Editing an antibody against the ZAP-70 SH2 domain

The starting design is an antibody Fv modelled against an SH2 domain of the human tyrosine kinase ZAP-70.

Target: WYHSSLTREEAERKLYSGAQTDGKFLLRPRKEQGTYALSLIYGKTVYHYLISQDKAGKYCIPEGTKFDTLWQLVEYLKLKADGLIYCLKEAC

Starting design: VH: QVQLVQSGAEVKKPGASVKVSCKASGYDFTVYQMNWVRQATGQGLEWMGWMLPVNGETGYAQKFQGRVTMTRNTSISTAYMELSSLRSEDTAVYYCARRGLYEDDPGDQRGFVWGQGTTVTVSS VL: QSVLTQPPSVSAAPGQKVTISCSGSSSNIGSHEVYWYQQLPGTAPKLLIYSDDKRPSGIPDRFSGSKSGTSATLGITGLQTGDEADYYCGTYDSSGPNSLVFGGGTKLTVL

Predicted structure:
Amino acid sequence: WYHSSLTREEAERKLYSGAQTDGKFLLRPRKEQGTYALSLIYGKTVYHYLISQDKAGKYCIPEGTKFDTLWQLVEYLKLKADGLIYCLKEAC
Amino acid sequence: QVQLVQSGAEVKKPGASVKVSCKASGYDFTVYQMNWVRQATGQGLEWMGWMLPVNGETGYAQKFQGRVTMTRNTSISTAYMELSSLRSEDTAVYYCARRGLYEDDPGDQRGFVWGQGTTVTVSS
Amino acid sequence: QSVLTQPPSVSAAPGQKVTISCSGSSSNIGSHEVYWYQQLPGTAPKLLIYSDDKRPSGIPDRFSGSKSGTSATLGITGLQTGDEADYYCGTYDSSGPNSLVFGGGTKLTVL
Repeated sequence: WYHSSLTREEAERKLYSGAQTDGKFLLRPRKEQGTYALSLIYGKTVYHYLISQDKAGKYCIPEGTKFDTLWQLVEYLKLKADGLIYCLKEAC
Repeated sequence: QVQLVQSGAEVKKPGASVKVSCKASGYDFTVYQMNWVRQATGQGLEWMGWMLPVNGETGYAQKFQGRVTMTRNTSISTAYMELSSLRSEDTAVYYCARRGLYEDDPGDQRGFVWGQGTTVTVSS
Repeated sequence: QSVLTQPPSVSAAPGQKVTISCSGSSSNIGSHEVYWYQQLPGTAPKLLIYSDDKRPSGIPDRFSGSKSGTSATLGITGLQTGDEADYYCGTYDSSGPNSLVFGGGTKLTVL
């Protein structure tokens, strides 16, 4: 699910290809250092959530719980939407 | 530009209910969590709960569970907060506030974007 | 009582520096992002600091945020009379049901 070099537009094309099931997602880095995006399908529309890494190296969505790794954040968001429009399901 | 415009001031008697509206513009109302926060005169901010307009899901602060109802009408991009069994202690300014979550949200919208507030006065 | 503890008031002269503390626990400040809001008299709160230490555009760099453990601090340098306001820290708290919590607020007076 982590894509080291996708742009926002490329992520949308990749997510729209194939089945567009609710909860289909990927992660990608952003140009702004210390930030990532979580791109998520719901209702056949892709939503792009900000992920920030703090000075201690922890990751979160805005106002969300902080985790030591992106993997831990993703596993948490599969269980709880925590402000996302939908829980994470199928990895792209 | 993101705007939250709330309904006007209300004067209520103890035991009544009040319903405050919050009309959103400048963004997709359905996919941003709406929060409600109140502030009694000379007091701090008190969070009341959140509502997600796309599906109507809510999470209420424990203090208000059973007295507060948060709803929306997505066709007019309007959120509502209704507080029942009013007491004098409910006299406050009530704010709606949108939570920022998305990659595109500019920095001044990464926290709450606030409505102008609605004064509710509960007096006998 | 607020879950997050702030001093009720601080004061300093124009041009000076103040800090405003916000003390919490591992279930709130220790595990979530801290946000700061400025409330000028008679107005709605306005975002001042997001994600512990970041400034939105339009907020001058004399406002700063920091966080260590379960405590957060708002710093204000070059104080101006227009900075007289109430200041609130806010964060989520995971120890109870999905609660957003605010500090009790700090009134800043510029003398």

Numbering runs sequentially along each chain. Antibody residues are marked heavy or light, and all others belong to the target.

Heavy CDR-H3 lies along a target strand, where heavy Leu101 and heavy Glu103 make backbone hydrogen bonds with Leu50 and His48. Heavy Glu103 also forms salt bridges with target Arg8, Arg28 and Arg30, while the light chain covers the loop from Glu63 to Lys66. All structures and binding outcomes here are computed, not measured.

1. Does heavy L101V + D104Q + R110I damage binding? Result: It does; predicted binding suffers badly. In the starting design, heavy Leu101 rests against target Tyr49, Pro62 and Gly83, heavy Asp104 pairs with Arg8, and heavy Arg110 touches Leu50. The variant cannot be placed reliably, so its contacts offer no explanation.

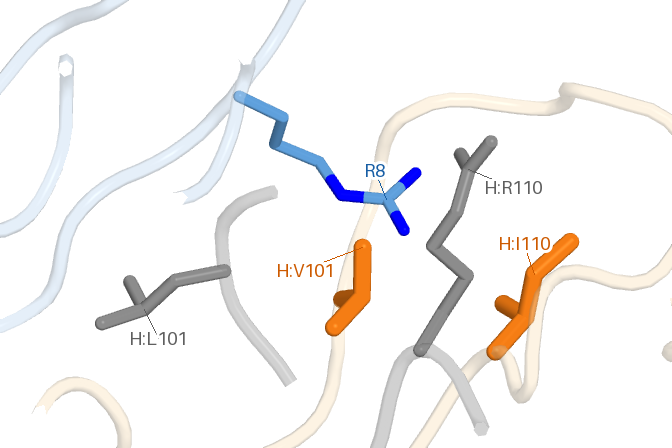
Heavy L101V + R110I near target Arg8, with the old binder overlaid on the new pose, old side chains gray, new ones orange and target residues blue. Here and below, any dashes link polar atoms that lie close in one sampled model; the text follows the consensus of the predictions, so the two can differ.

2. Is heavy L101V + Y102G + light H32F an improvement? Result: No, a large predicted regression. The edits remove the groups through which heavy Tyr102 and light His32 hydrogen-bond to target Tyr49 and Thr65. That may matter, but no dependable pose emerges.

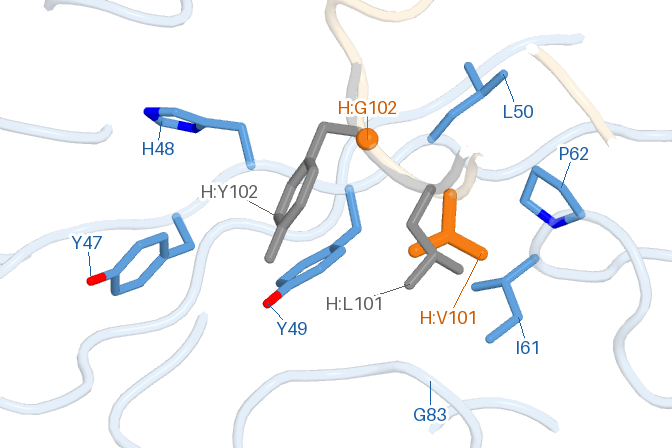
Heavy L101V + Y102G beside target Tyr47, Tyr49 and Pro62.

3. Is heavy Y102L + light H32K + E33Y a gain or a loss? Result: A large loss, by prediction. Heavy Leu102 touches target Tyr49 but gives up the hydrogen bond to it and the Tyr47 contact. Light Lys32 preserves the bond to Thr65, whereas light Tyr33 trades a bond to the Glu63 backbone for contact with Ser52 and Asp54.

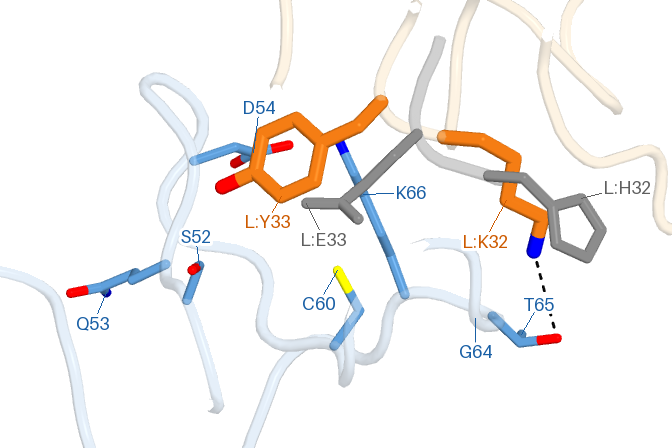
Light E33Y + H32K with target Ser52, Asp54, Cys60 and Thr65.

4. What is heavy V54Q + Y102G + light Y92W likely to do? Result: Likely nothing to predicted binding. Heavy Gly102 has no ring to lay against target Tyr47 and Tyr49. New hydrogen bonds, from heavy Gln54 to Tyr42 and light Trp92 to Glu63, may compensate.

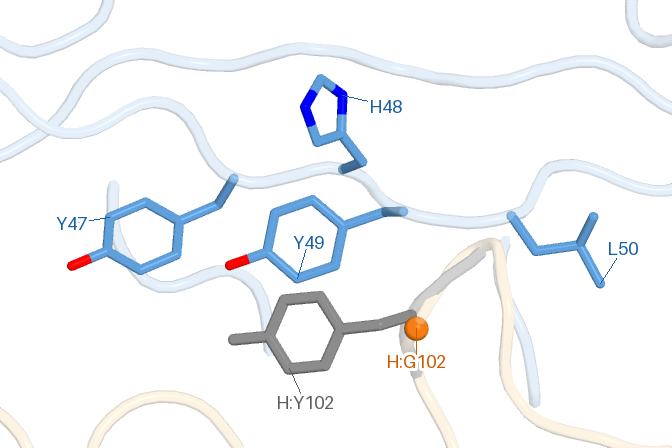
Heavy Y102G opposite target Tyr47 through Leu50.

5. Does heavy L52H + L101G + Y102F hurt binding? Result: It doesn't; predicted binding is stable. Heavy Gly101 loses side-chain packing but keeps the backbone bond to target Leu50. Heavy Phe102 still meets Tyr47 and Tyr49, suggesting that the hydroxyl is dispensable, and heavy His52 adds contact with Ile85.

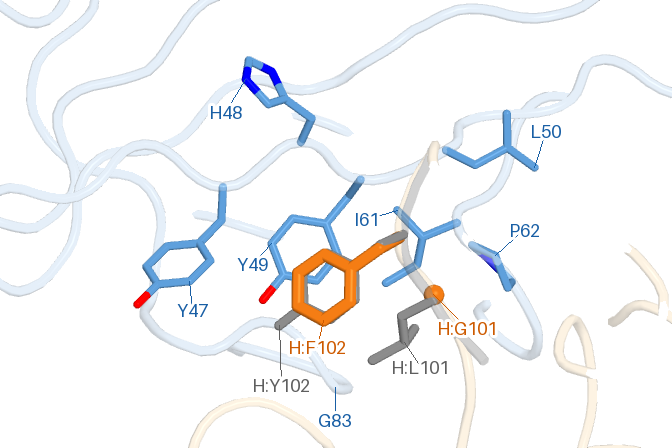
Heavy L101G + Y102F with target Tyr47, Tyr49 and Leu50.

6. Does heavy V31F + light E33V + Y35R improve binding? Result: No, a predicted regression. Heavy Phe31 keeps valine's partners, target Tyr47 and Ile85. Both light edits give up hydrogen bonds to the Glu63 backbone, and a salt bridge from light Arg35 to Glu63 apparently cannot make up for them.

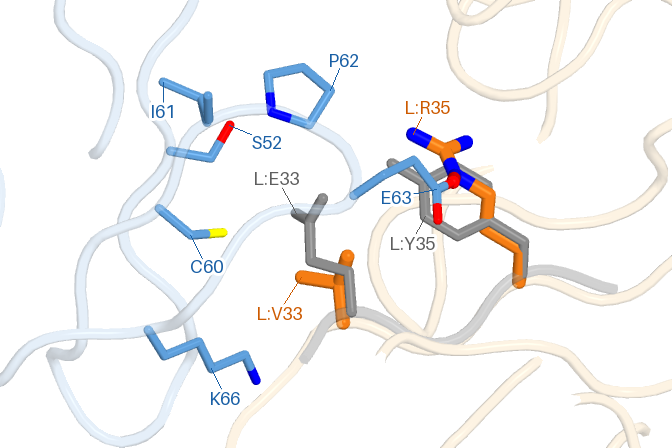
Light E33V + Y35R near target Cys60, Glu63 and Lys66.

7. Gain or loss for heavy V54H + L101I + Y102G? Result: A large computed loss. The original side chains cover target Ile85, Pro62, Tyr47 and Tyr49, but the new pose is too uncertain to interpret. Isoleucine, like valine, branches close to the backbone, which may suit heavy position 101 poorly.

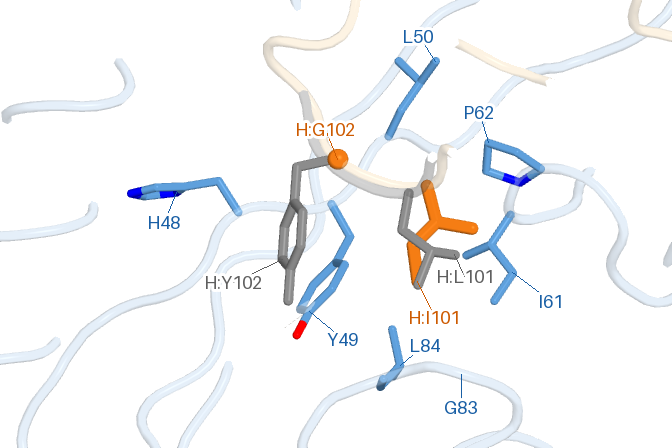
Heavy L101I + Y102G with target Tyr49, Leu50 and Pro62.

8. What should we expect from heavy Y102G + light H32R? Result: Weaker predicted binding. Light Arg32 keeps the bond to target Thr65 and adds one to the Glu63 backbone. Losing the heavy Tyr102 ring is a plausible cause, here without the edits that accompany it in design 4.

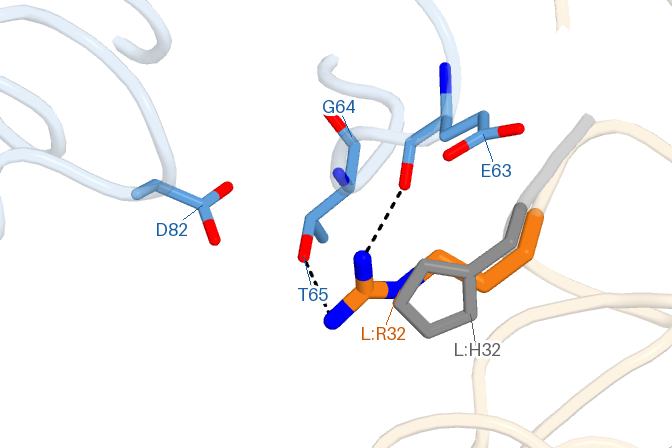
Light H32R beside target Glu63, Gly64 and Thr65.

9. Does heavy L101I + light E33T + D52Y damage binding? Result: It does; modelled binding suffers. Heavy Ile101 keeps only target Tyr49, losing even the backbone bond to Leu50. Light Thr33 falls out of steady contact with Cys60 and Glu63, and light Tyr52 forfeits the salt bridge to Lys66. Any of these could contribute.

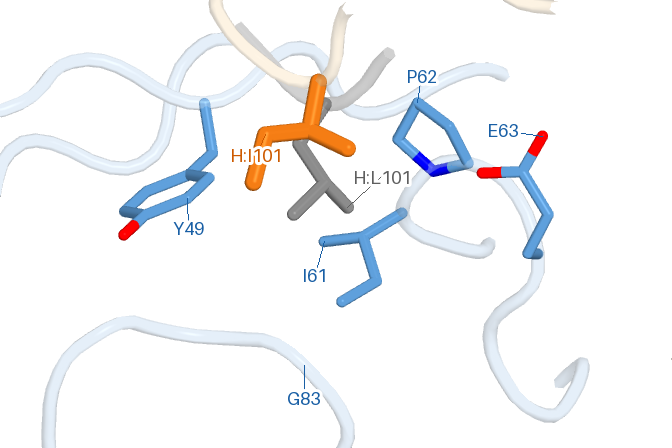
Heavy L101I among target Tyr49, Pro62 and Gly83.

10. Is heavy V54Q + light H32K + Y92W an improvement? Result: Yes, a predicted improvement, replacing the starting design as the current lead. The heavy Gln54 amide bonds to target Tyr42 while staying against Ile85, light Trp92 adds a bond to Glu63, and light Lys32 holds Thr65. Adding polar contacts while retaining these positions' packing may explain the gain.

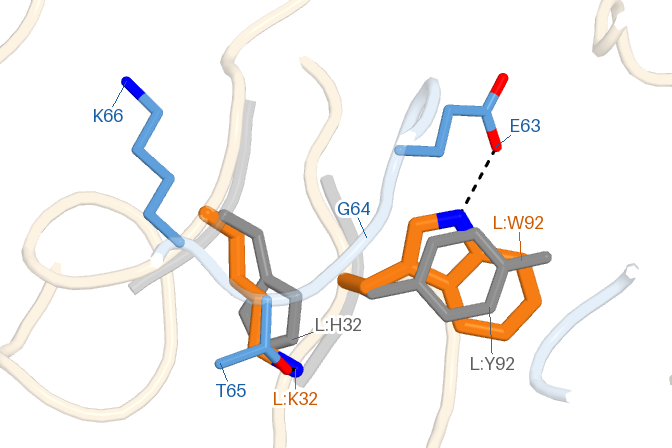
Light H32K + Y92W along target Glu63 through Lys66.

11. Is heavy F112G + light S31R a gain or a loss? Result: A predicted gain, and both edits join the current lead. Heavy Phe112 only grazes target Glu63, so glycine sacrifices little contact. Light Arg31 keeps serine's backbone bond to Lys66. These contacts do not clearly explain the improvement.

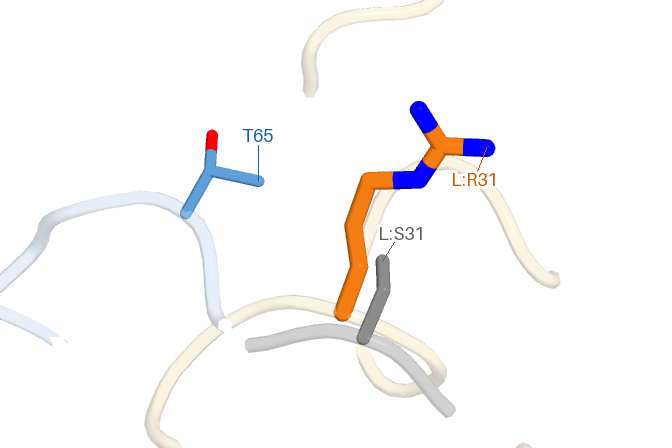
Light S31R near target Thr65.

12. What is heavy Y102L + light E33Y + W92T likely to do? Result: Diminish predicted binding sharply. Heavy Leu102 still reaches target Tyr47 and Tyr49. Light Tyr33 bonds to Ser52 instead of the Glu63 backbone, and light Thr92 bonds to that backbone but lacks tryptophan's packing. A looser fit around Glu63 may be responsible.

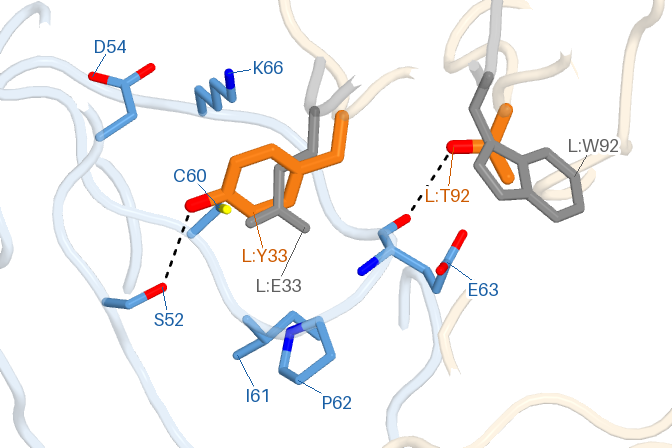
Light E33Y + W92T with target Ser52, Cys60 and Glu63.

13. Does heavy V31F + L52E + G100N harm binding? Result: It doesn't; predicted binding improves, and this becomes the current lead. Heavy Phe31 keeps target Tyr47 and exchanges Ile85 for Thr45, while heavy Glu52 reaches Ile85, which leucine does not steadily touch. Heavy Asn100 only brushes Pro62. Broader coverage of the strands may help, though no single edit can take credit.

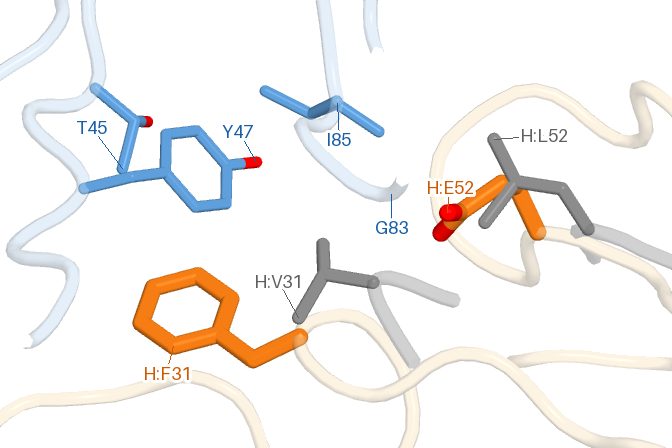
Heavy V31F + L52E with target Thr45, Tyr47 and Ile85.

14. Does heavy E52F + Y102L + light W92Y improve on the current lead? Result: No, a computed regression. Heavy Phe52 maintains contact with target Ile85, but heavy Leu102 loses Tyr47, and light Tyr92 rests on Glu63 without tryptophan's hydrogen bond.

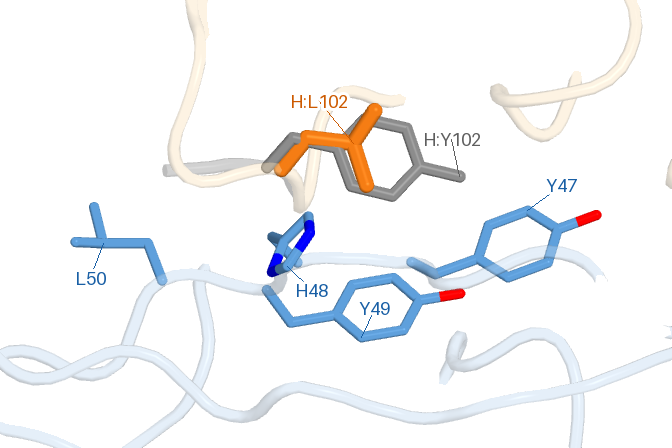
Heavy Y102L beside target Tyr47 and Tyr49.

15. Gain or loss for heavy Q54H + R110Y + light K32S? Result: A large predicted loss. Heavy His54 gains a bond to the target Ile85 backbone, and heavy position 110 shifts from Pro62 to Glu63. Short, neutral light Ser32 loses lysine's bond to Thr65 and its salt bridge to Asp82, a plausible source of the drop.

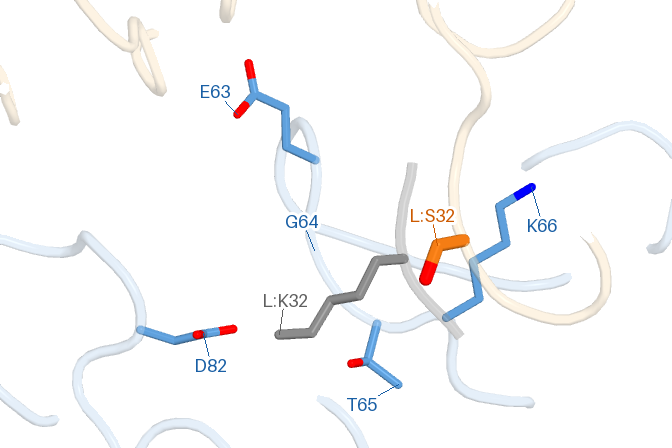
Light K32S near target Gly64, Thr65 and Asp82.

16. What is heavy E52F + Y102L likely to do? Result: Likely nothing; predicted binding matches the current lead, which stays. Heavy Phe52 again keeps target Ile85, and heavy Leu102 keeps Tyr49 but not Tyr47. Design 14 differs only by light W92Y, which points to the loss of tryptophan as the cause of its decline.

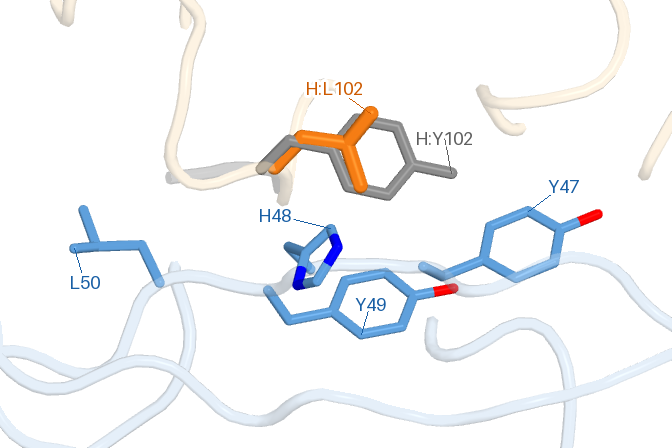
Heavy Y102L opposite target Tyr47 through Leu50.

The best overall is design 13, predicted to bind far better than the start and modelled with a confident interface. It carries heavy V31F + L52E + V54Q + G100N + F112G and light S31R + H32K + Y92W.

Final design: VH: QVQLVQSGAEVKKPGASVKVSCKASGYDFTFYQMNWVRQATGQGLEWMGWMEPQNGETGYAQKFQGRVTMTRNTSISTAYMELSSLRSEDTAVYYCARRNLYEDDPGDQRGGVWGQGTTVTVSS VL: QSVLTQPPSVSAAPGQKVTISCSGSSSNIGRKEVYWYQQLPGTAPKLLIYSDDKRPSGIPDRFSGSKSGTSATLGITGLQTGDEADYYCGTWDSSGPNSLVFGGGTKLTVL

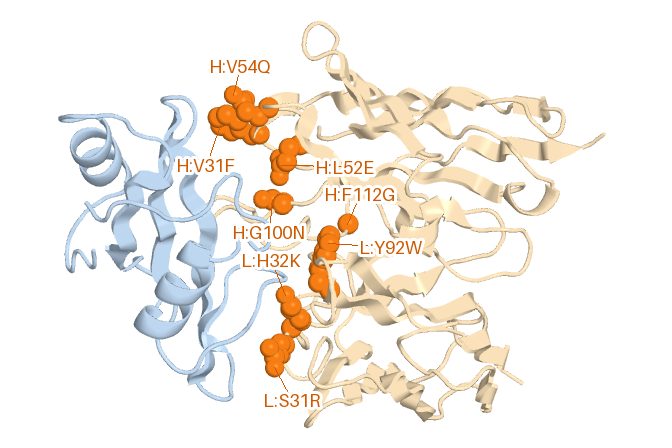
The final complex, with the target pale blue, the binder pale orange and changed side chains as orange spheres.

What does this target want? Along its His48 to Leu50 strand, the predictions favor backbone pairing, with leucine at heavy 101 and an aromatic ring at heavy 102, although smaller residues pass in some combinations. Acidic heavy Glu103 and heavy Asp104 complement the target's arginines, but no design tests them. Nearby, the favored combination puts heavy Phe31 on Thr45 and Tyr47, and heavy Glu52 on Ile85.

Around the target's Glu63 loop, the predictions favor tryptophan at light 92, a long positive side chain at light 32 reaching Thr65 and Asp82, and glutamate at light 33. They argue against valine or isoleucine at heavy 101, serine at light 32 and replacing light Glu33, with the caveat that each of those warnings comes from combined edits.